The target is a YozE SAM-like domain-containing protein from Eubacteriales, or possibly one domain of it: MSFYRWILKKHINTMAPVGDLARDMKEDSEFPRDGGKKKIRQYLEACHACSGCMDAFDEAWAEYARERS

The starting binder is an antibody Fv, with heavy (HC) and light (LC) chains each numbered sequentially: VH: QVQLQQSGPELVRPGASVKMSCKASGYTITSYQMHWVKQRPGQALEWIGMIDPSNGQPTLNQKFRGKATLNVDKSSNTAYMQLSSLTSEDSAVYYCARYESSYDYWGQGTTLTVSS VL: DIQMTQSPASLSASVGETVTITCRASENIGNYVTWYQQKQGKSPQLLVYNAATLAEGVPSRFSGSGSGTQFSLKINSLQPEDFGGYFCQHSEDLPATFGGGTKLEVK

Backbone model:
Amino acid sequence: MSFYRWILKKHINTMAPVGDLARDMKEDSEFPRDGGKKKIRQYLEACHACSGCMDAFDEAWAEYARERS
Amino acid sequence: QVQLQQSGPELVRPGASVKMSCKASGYTITSYQMHWVKQRPGQALEWIGMIDPSNGQPTLNQKFRGKATLNVDKSSNTAYMQLSSLTSEDSAVYYCARYESSYDYWGQGTTLTVSS
Amino acid sequence: DIQMTQSPASLSASVGETVTITCRASENIGNYVTWYQQKQGKSPQLLVYNAATLAEGVPSRFSGSGSGTQFSLKINSLQPEDFGGYFCQHSEDLPATFGGGTKLEVK
Repeated sequence: MSFYRWILKKHINTMAPVGDLARDMKEDSEFPRDGGKKKIRQYLEACHACSGCMDAFDEAWAEYARERS
Repeated sequence: QVQLQQSGPELVRPGASVKMSCKASGYTITSYQMHWVKQRPGQALEWIGMIDPSNGQPTLNQKFRGKATLNVDKSSNTAYMQLSSLTSEDSAVYYCARYESSYDYWGQGTTLTVSS
Repeated sequence: DIQMTQSPASLSASVGETVTITCRASENIGNYVTWYQQKQGKSPQLLVYNAATLAEGVPSRFSGSGSGTQFSLKINSLQPEDFGGYFCQHSEDLPATFGGGTKLEVK
């Protein structure tokens, strides 16, 4: 399962910054849906995501990685 | 300055309907989710539902399906909640709350009293 | 639905004391807990979200901690304005559910 599909399934209804990220990703038609950690992080940085959004991404990716192992 | 101004107290009879409002100022109401919460004395708060600004669709707590109807009027920057088939169990204070990374702004509450 | 069990239901303390209020979630909710203050007859005021992040303008004597199923709100060196109601809320999924609340009263 890609990170994109995972975060939407897990966090679309989370009322916290990780949920904000999931909802923003759902509404972003340009989002790299099959991207890995590095590609998605670079994308968010290119979009000038705030430090709170970047922190939410790092936390979400750590959770995602734990579930895959 | 963000503010949420709710409509005044309501006294209604069982079986009636009531529509209460939550007027936003300081931001555009369709930019952030609007949530509704019920508070009865001696009980924990209950989440009623929210309106998603991206598609205008409400998401309701299953307990409130058929009871609550949520709407937004973009032109007046106002959210509405209608409660139908009122019983004494609906007597409570109802809050609207904006969600932006957290529930950062709350209305002052609307007191509903349902009495026979 | 995720249940939030808050304790104690009431608490008496003096100005200058340190108090701790706890919430337990019925299942693992990560760190997705929010704490509110509510004075009688007033709307809730955000204190802490994401278990430990202080909301804007909240005094540093407030702190939150915990993850998984157990969470705490700590108030160091109580001030007169700190007496009132406090409650937790999970935000991991919808519907949100709330703790039963704690009434903090002056001793």

The site spans a target loop, Asn13 to Ala16, and nearby helical residues including His11, Pro17, Val18, Asp20 and Arg23. At the start, target Met15 lies among HC His35, Tyr99 and Tyr103 and LC Ser91 and Leu94, while HC Tyr99 and Ser101 hydrogen-bond to target Asp20. All structures and binding outcomes here are computed predictions, not measurements.

What happens with HC Q33G/Y103F and LC L94N? The predicted effect is negative. HC Gln33 grazed target Met15 and Arg23, HC Tyr103 rested on Met15, and LC Leu94 lay against Asn13 and Met15. The candidate cannot be placed reliably, so lost nonpolar contact is only a possible cause.

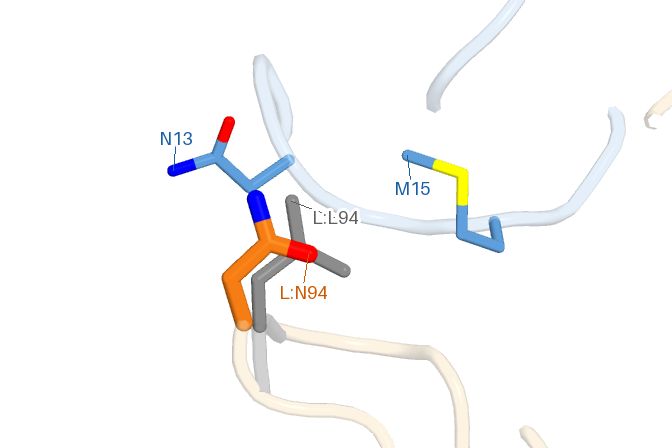
LC L94N overlaid on the earlier pose near target Asn13 and Met15, with the old side chain gray, the new orange and the target blue. Here and below, any dashes link polar atoms that lie close in one sampled model; some don't hold up in repeat predictions, and the text doesn't count them.

What if HC Y103F comes with LC E92K? The modelled interface improves, making this the incumbent. HC Phe103 keeps the Met15 contact without a hydroxyl, although HC His35 and LC Leu94 lose theirs. LC Lys92 retains the backbone hydrogen bond to target Thr14 and adds a bond to the backbone of Lys10. Either mutation could be responsible.

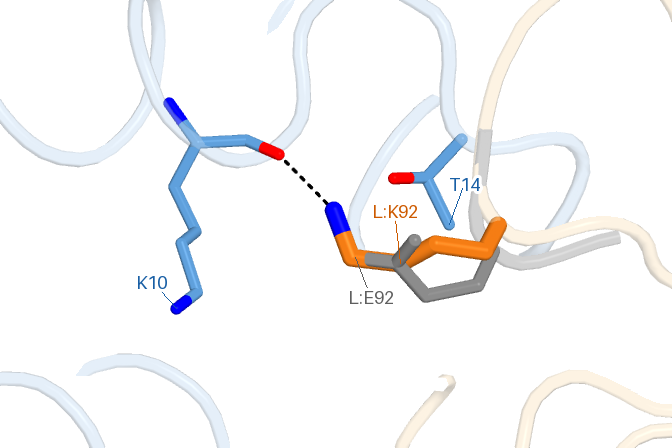
LC E92K beside target Lys10 and Thr14.

How does HC Y99E/E100R with LC S91G fare? It is predicted to strengthen binding greatly and becomes the incumbent. HC Glu99 gives up tyrosine's hydrogen bonds to target Ala16 and Asp20, but stays against Met15 and forms a salt bridge with Arg23, despite the nearby negative charge of Asp20. HC Arg100 brushes Asp20, where glutamate had no steady contact.

LC Gly91 keeps only its backbone bond to Met15, and LC Lys92 lets go of Lys10. Meanwhile HC Ser101 settles against Ala16, backbone bonded to backbone. Better charge pairing and a closer fit may both contribute.

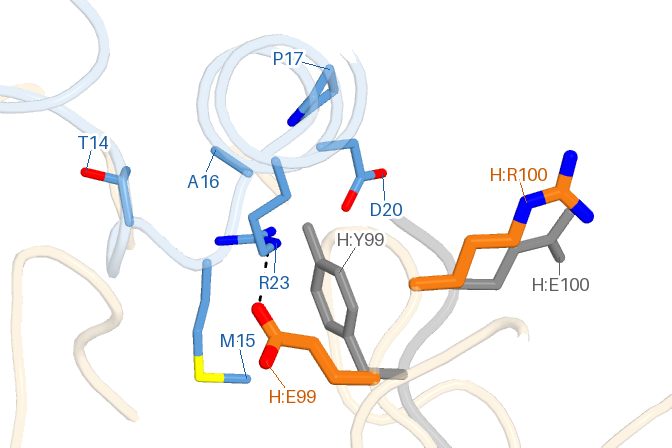
HC Y99E/E100R with target Met15, Ala16, Asp20 and Arg23.

Does HC P58T with LC D93G matter? The prediction is essentially unchanged, and the incumbent stays. HC position 58 has no steady target contact with either residue, and LC position 93 only skims Asn13, consistent with both being peripheral.

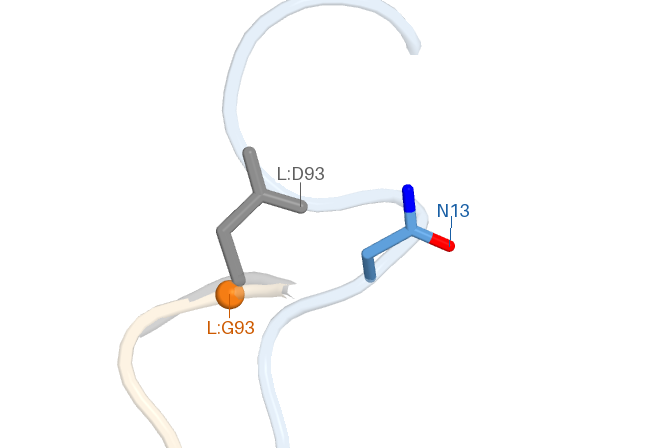
LC D93G near target Asn13.

What about LC Y32T/Y49F/A96E? The calculation strongly disfavors it and finds no dependable pose. LC Tyr32 covered target His11, Thr14, Ala16 and Val18, a surface threonine is probably too small to span. But framework Tyr49 also lay against Pro17, and Glu96 puts a charge where alanine grazed Met15, so the cause remains open.

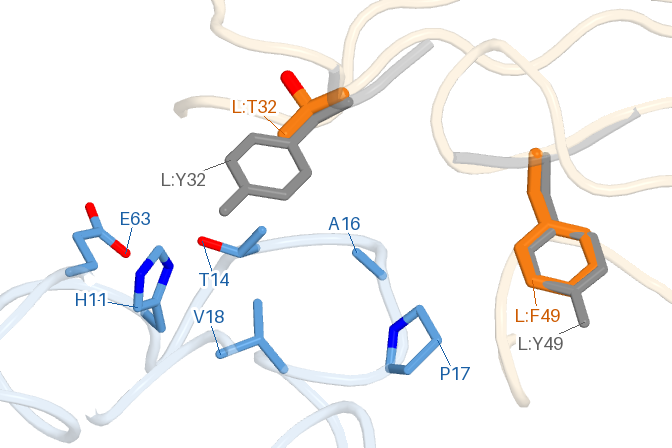
LC Y32T/Y49F overlaid on the earlier pose, with target His11, Thr14, Ala16, Pro17 and Val18.

Where does LC G91D/L94G lead? This candidate is expected to be a much weaker binder, and its placement is uncertain. Aspartate adds bulk and charge where LC Gly91 bonded to the Met15 backbone, while Gly94 removes the side chain that met target Asn13. Either could unsettle the fit.

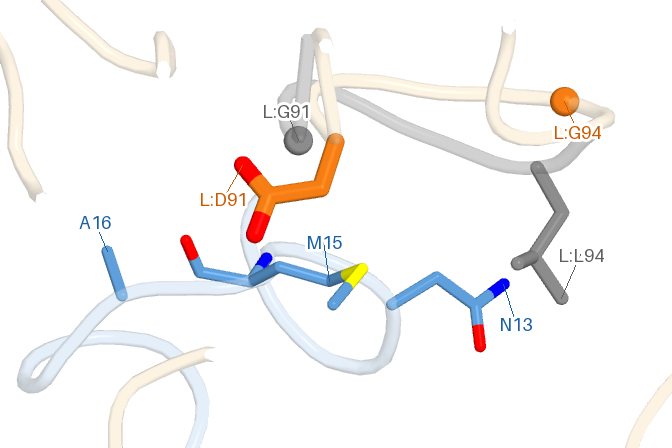
LC G91D/L94G overlaid on the earlier pose by target Asn13, Met15 and Ala16.

And HC R100F with LC Y32L? The modelled interface deteriorates sharply. HC Phe100 leans on target Asp20 but offers no complementary charge. LC Leu32 reaches only Thr14, abandoning His11, Ala16 and Val18, and LC Lys92 loses its backbone bond to Thr14. The shrunken footprint suggests that the broad ring matters, though the mutations are not separated.

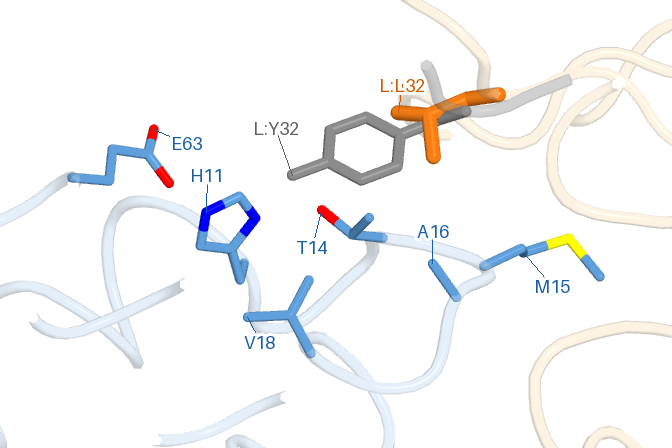
LC Y32L facing target His11, Thr14, Ala16 and Val18.

What comes of HC S102A with LC A52N? The calculation favors it, and it takes over as incumbent. HC Ala102 grazes target Met15 as serine did, and LC position 52 still has no steady contact. LC Asn50 now meets Pro17, but that also happened with HC P58T and LC D93G without benefit, so the contacts do not explain the gain.

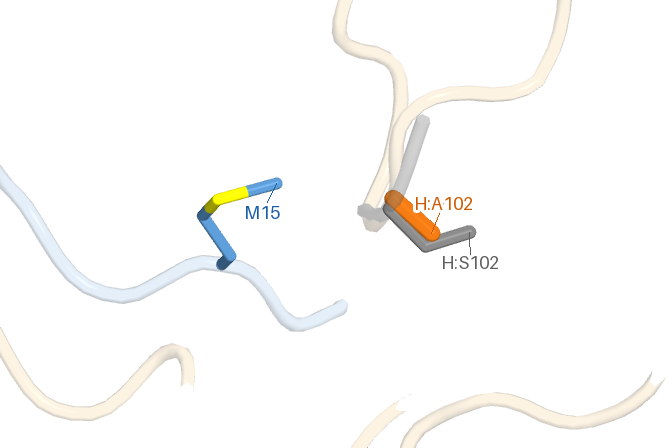
HC S102A near target Met15.

How does HC E99D/A102F compare? It is predicted to weaken binding. The shorter HC Asp99 loses the salt bridge to target Arg23 yet remains near Asp20, and Phe102 gains no real hold on Met15. HC Arg100 forms salt bridges with Asp20 and Asp24, while HC Asp52 loses one with Lys26 and LC Asn50 leaves Pro17. Glutamate's reach may be valuable, and new salt bridges evidently need not mean a net gain.

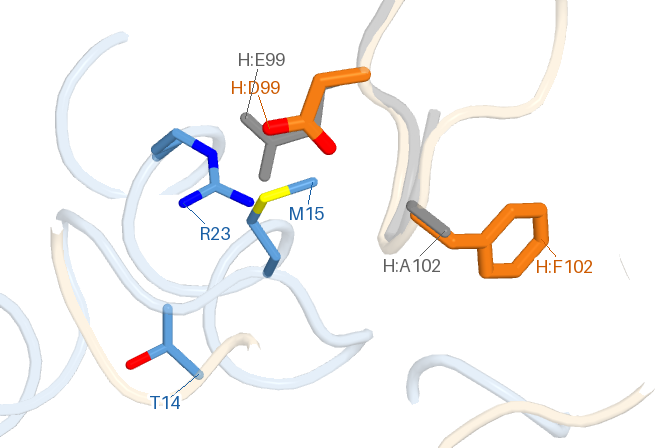
HC E99D/A102F with target Thr14, Met15 and Arg23.

What does HC F103Y with LC G91K do? The predicted effect is strongly negative, with no trustworthy pose. Both positions adjoined target Met15. The starting design accommodated HC Tyr103, so a long, charged lysine replacing LC Gly91 is the likelier culprit.

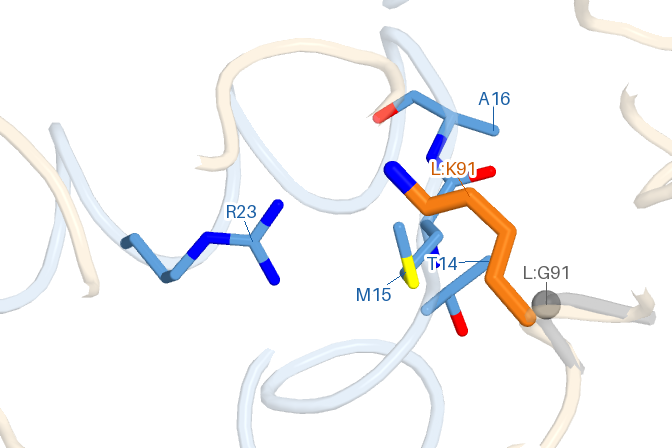
LC G91K overlaid on the earlier pose near target Thr14, Met15, Ala16 and Arg23.

Suppose HC P58T is joined by LC G30N/D93G? The predicted effect is about neutral, and the incumbent holds. HC position 58 and LC position 30 make no steady contact before or after, and LC position 93 still skims target Asn13. LC Lys92 loses its backbone bond to Thr14 at no evident net cost.

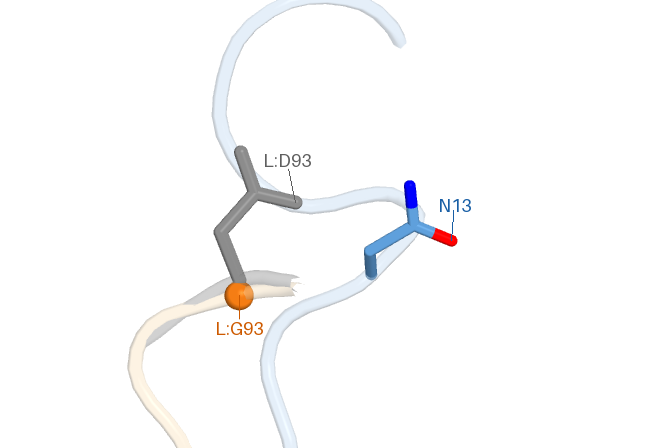
LC D93G alongside target Asn13.

What follows from HC S101R with LC D93R? Binding is predicted to weaken greatly, and the model cannot settle on a pose. HC Ser101 nestled against target Ala16 and Pro17, bonding to the Ala16 backbone and to Asp20. Arginine could pair with an aspartate but probably lacks room here. LC Arg93, replacing a residue that grazed Asn13, may contribute too.

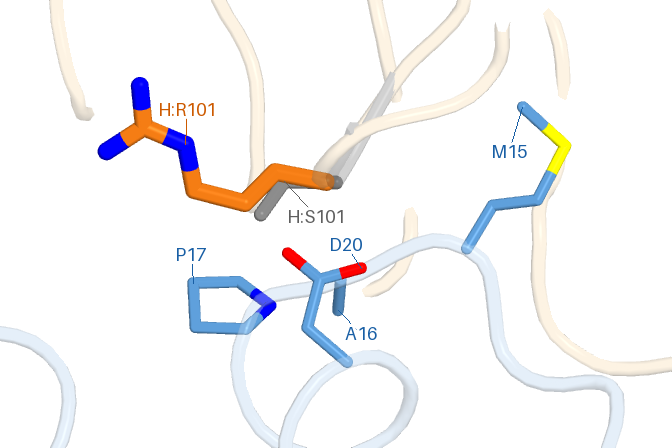
HC S101R overlaid on the earlier pose with target Met15, Ala16, Pro17 and Asp20.

How about HC A102P with LC N50Y? The candidate is heavily disfavored by the calculation. LC Tyr50 trades contact with target Pro17 for contact with Ala16 and a hydrogen bond to Glu59. HC Pro102 loses the light touch on Met15, and neighboring Ser101 loses its Ala16 backbone bond and its Pro17 contact. Proline may distort the loop, or tyrosine may displace it.

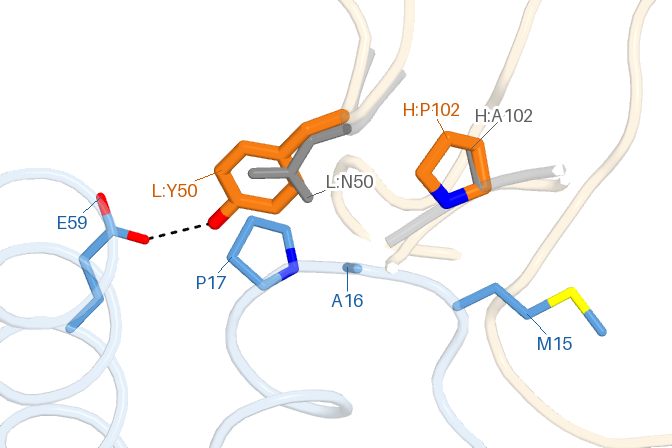
LC N50Y and HC A102P with target Met15, Ala16, Pro17 and Glu59.

What if HC R100E and LC G91S restore the starting residues at these positions? The modelled interface deteriorates badly, leaving no reliable pose. HC Glu100 adds negative charge beside Glu99, where arginine brushed target Asp20, and LC Ser91 adds a side chain by Met15. Both were accommodated originally, so their effect seems to depend on the surrounding residues.

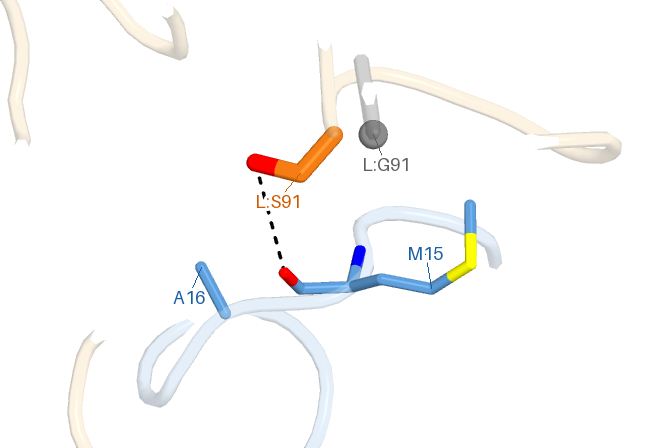
LC G91S beside target Met15 and Ala16.

What is the effect of HC S101N/F103L with LC G91E? A far weaker binder is expected, again with uncertain placement. The mutations enlarge the HC serine that bonded to target Ala16 and Asp20, remove the HC ring against Met15, and put a charge at LC position 91. Crowding is plausible, but no single mutation can be blamed.

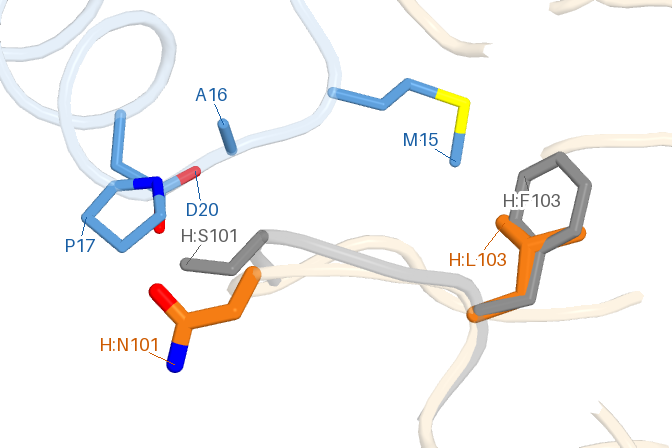
HC S101N/F103L overlaid on the earlier pose with target Met15, Ala16, Pro17 and Asp20.

How does HC D52N/F103W turn out? The predicted effect is large and negative. Neutral HC Asn52 escapes the like charge of target Glu27 but forfeits the Lys26 salt bridge. HC Trp103 still meets Met15, and LC Ala96 now rests against it as LC Gln89 disengages. Contacts from HC Ser101 to Ala16 and LC Asn50 to Pro17 also fall away, suggesting that the larger ring may rearrange the pocket.

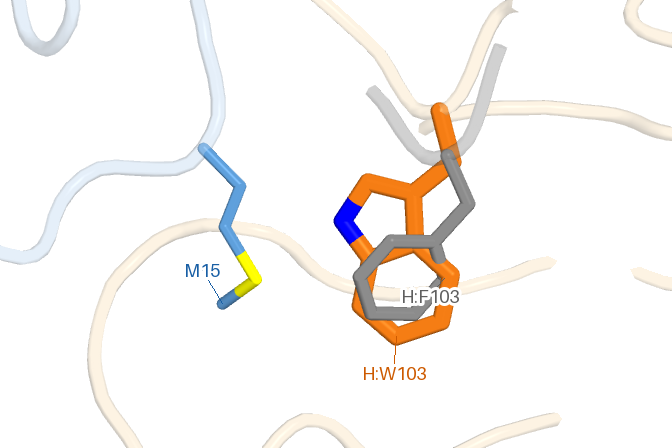
HC F103W against target Met15.

The best design overall carries HC Y99E/E100R/S102A/Y103F and LC A52N/S91G/E92K, has a confidently modelled interface, and is predicted to bind far more strongly than the start: VH: QVQLQQSGPELVRPGASVKMSCKASGYTITSYQMHWVKQRPGQALEWIGMIDPSNGQPTLNQKFRGKATLNVDKSSNTAYMQLSSLTSEDSAVYYCARERSAFDYWGQGTTLTVSS VL: DIQMTQSPASLSASVGETVTITCRASENIGNYVTWYQQKQGKSPQLLVYNANTLAEGVPSRFSGSGSGTQFSLKINSLQPEDFGGYFCQHGKDLPATFGGGTKLEVK

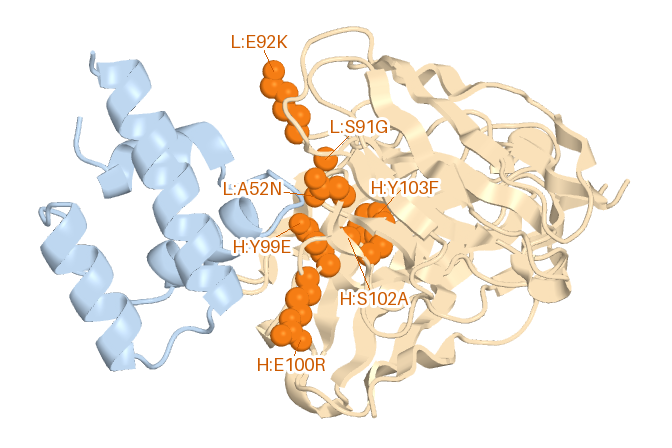
The final complex, with the target pale blue, the binder pale orange and side chains that differ from the start as orange spheres.

What, then, does this target want? The predictions favor a snug enclosure for Met15, with phenylalanine at HC 103, Glu99 from HC and Gln89 from LC alongside, and glycine at LC 91 bonding through its backbone. They favor a small hydrogen-bonding serine at HC 101 for Ala16 and Asp20, and a broad aromatic ring at LC 32 across His11, Thr14, Ala16 and Val18. LC Tyr49 and Asn50 cover Pro17, and LC Leu94 meets Asn13.

On the charged helix, they favor an acid long enough to reach Arg23 at HC 99, arginine near Asp20 at HC 100, and aspartate facing Lys26 at HC 52, with HC Ser54 bonding to Glu27. Because the mutations came in groups, these preferences are inferences. The calculation argues against bulk or charge at LC 91, larger residues at HC 101, proline at HC 102 and shrinking LC 32.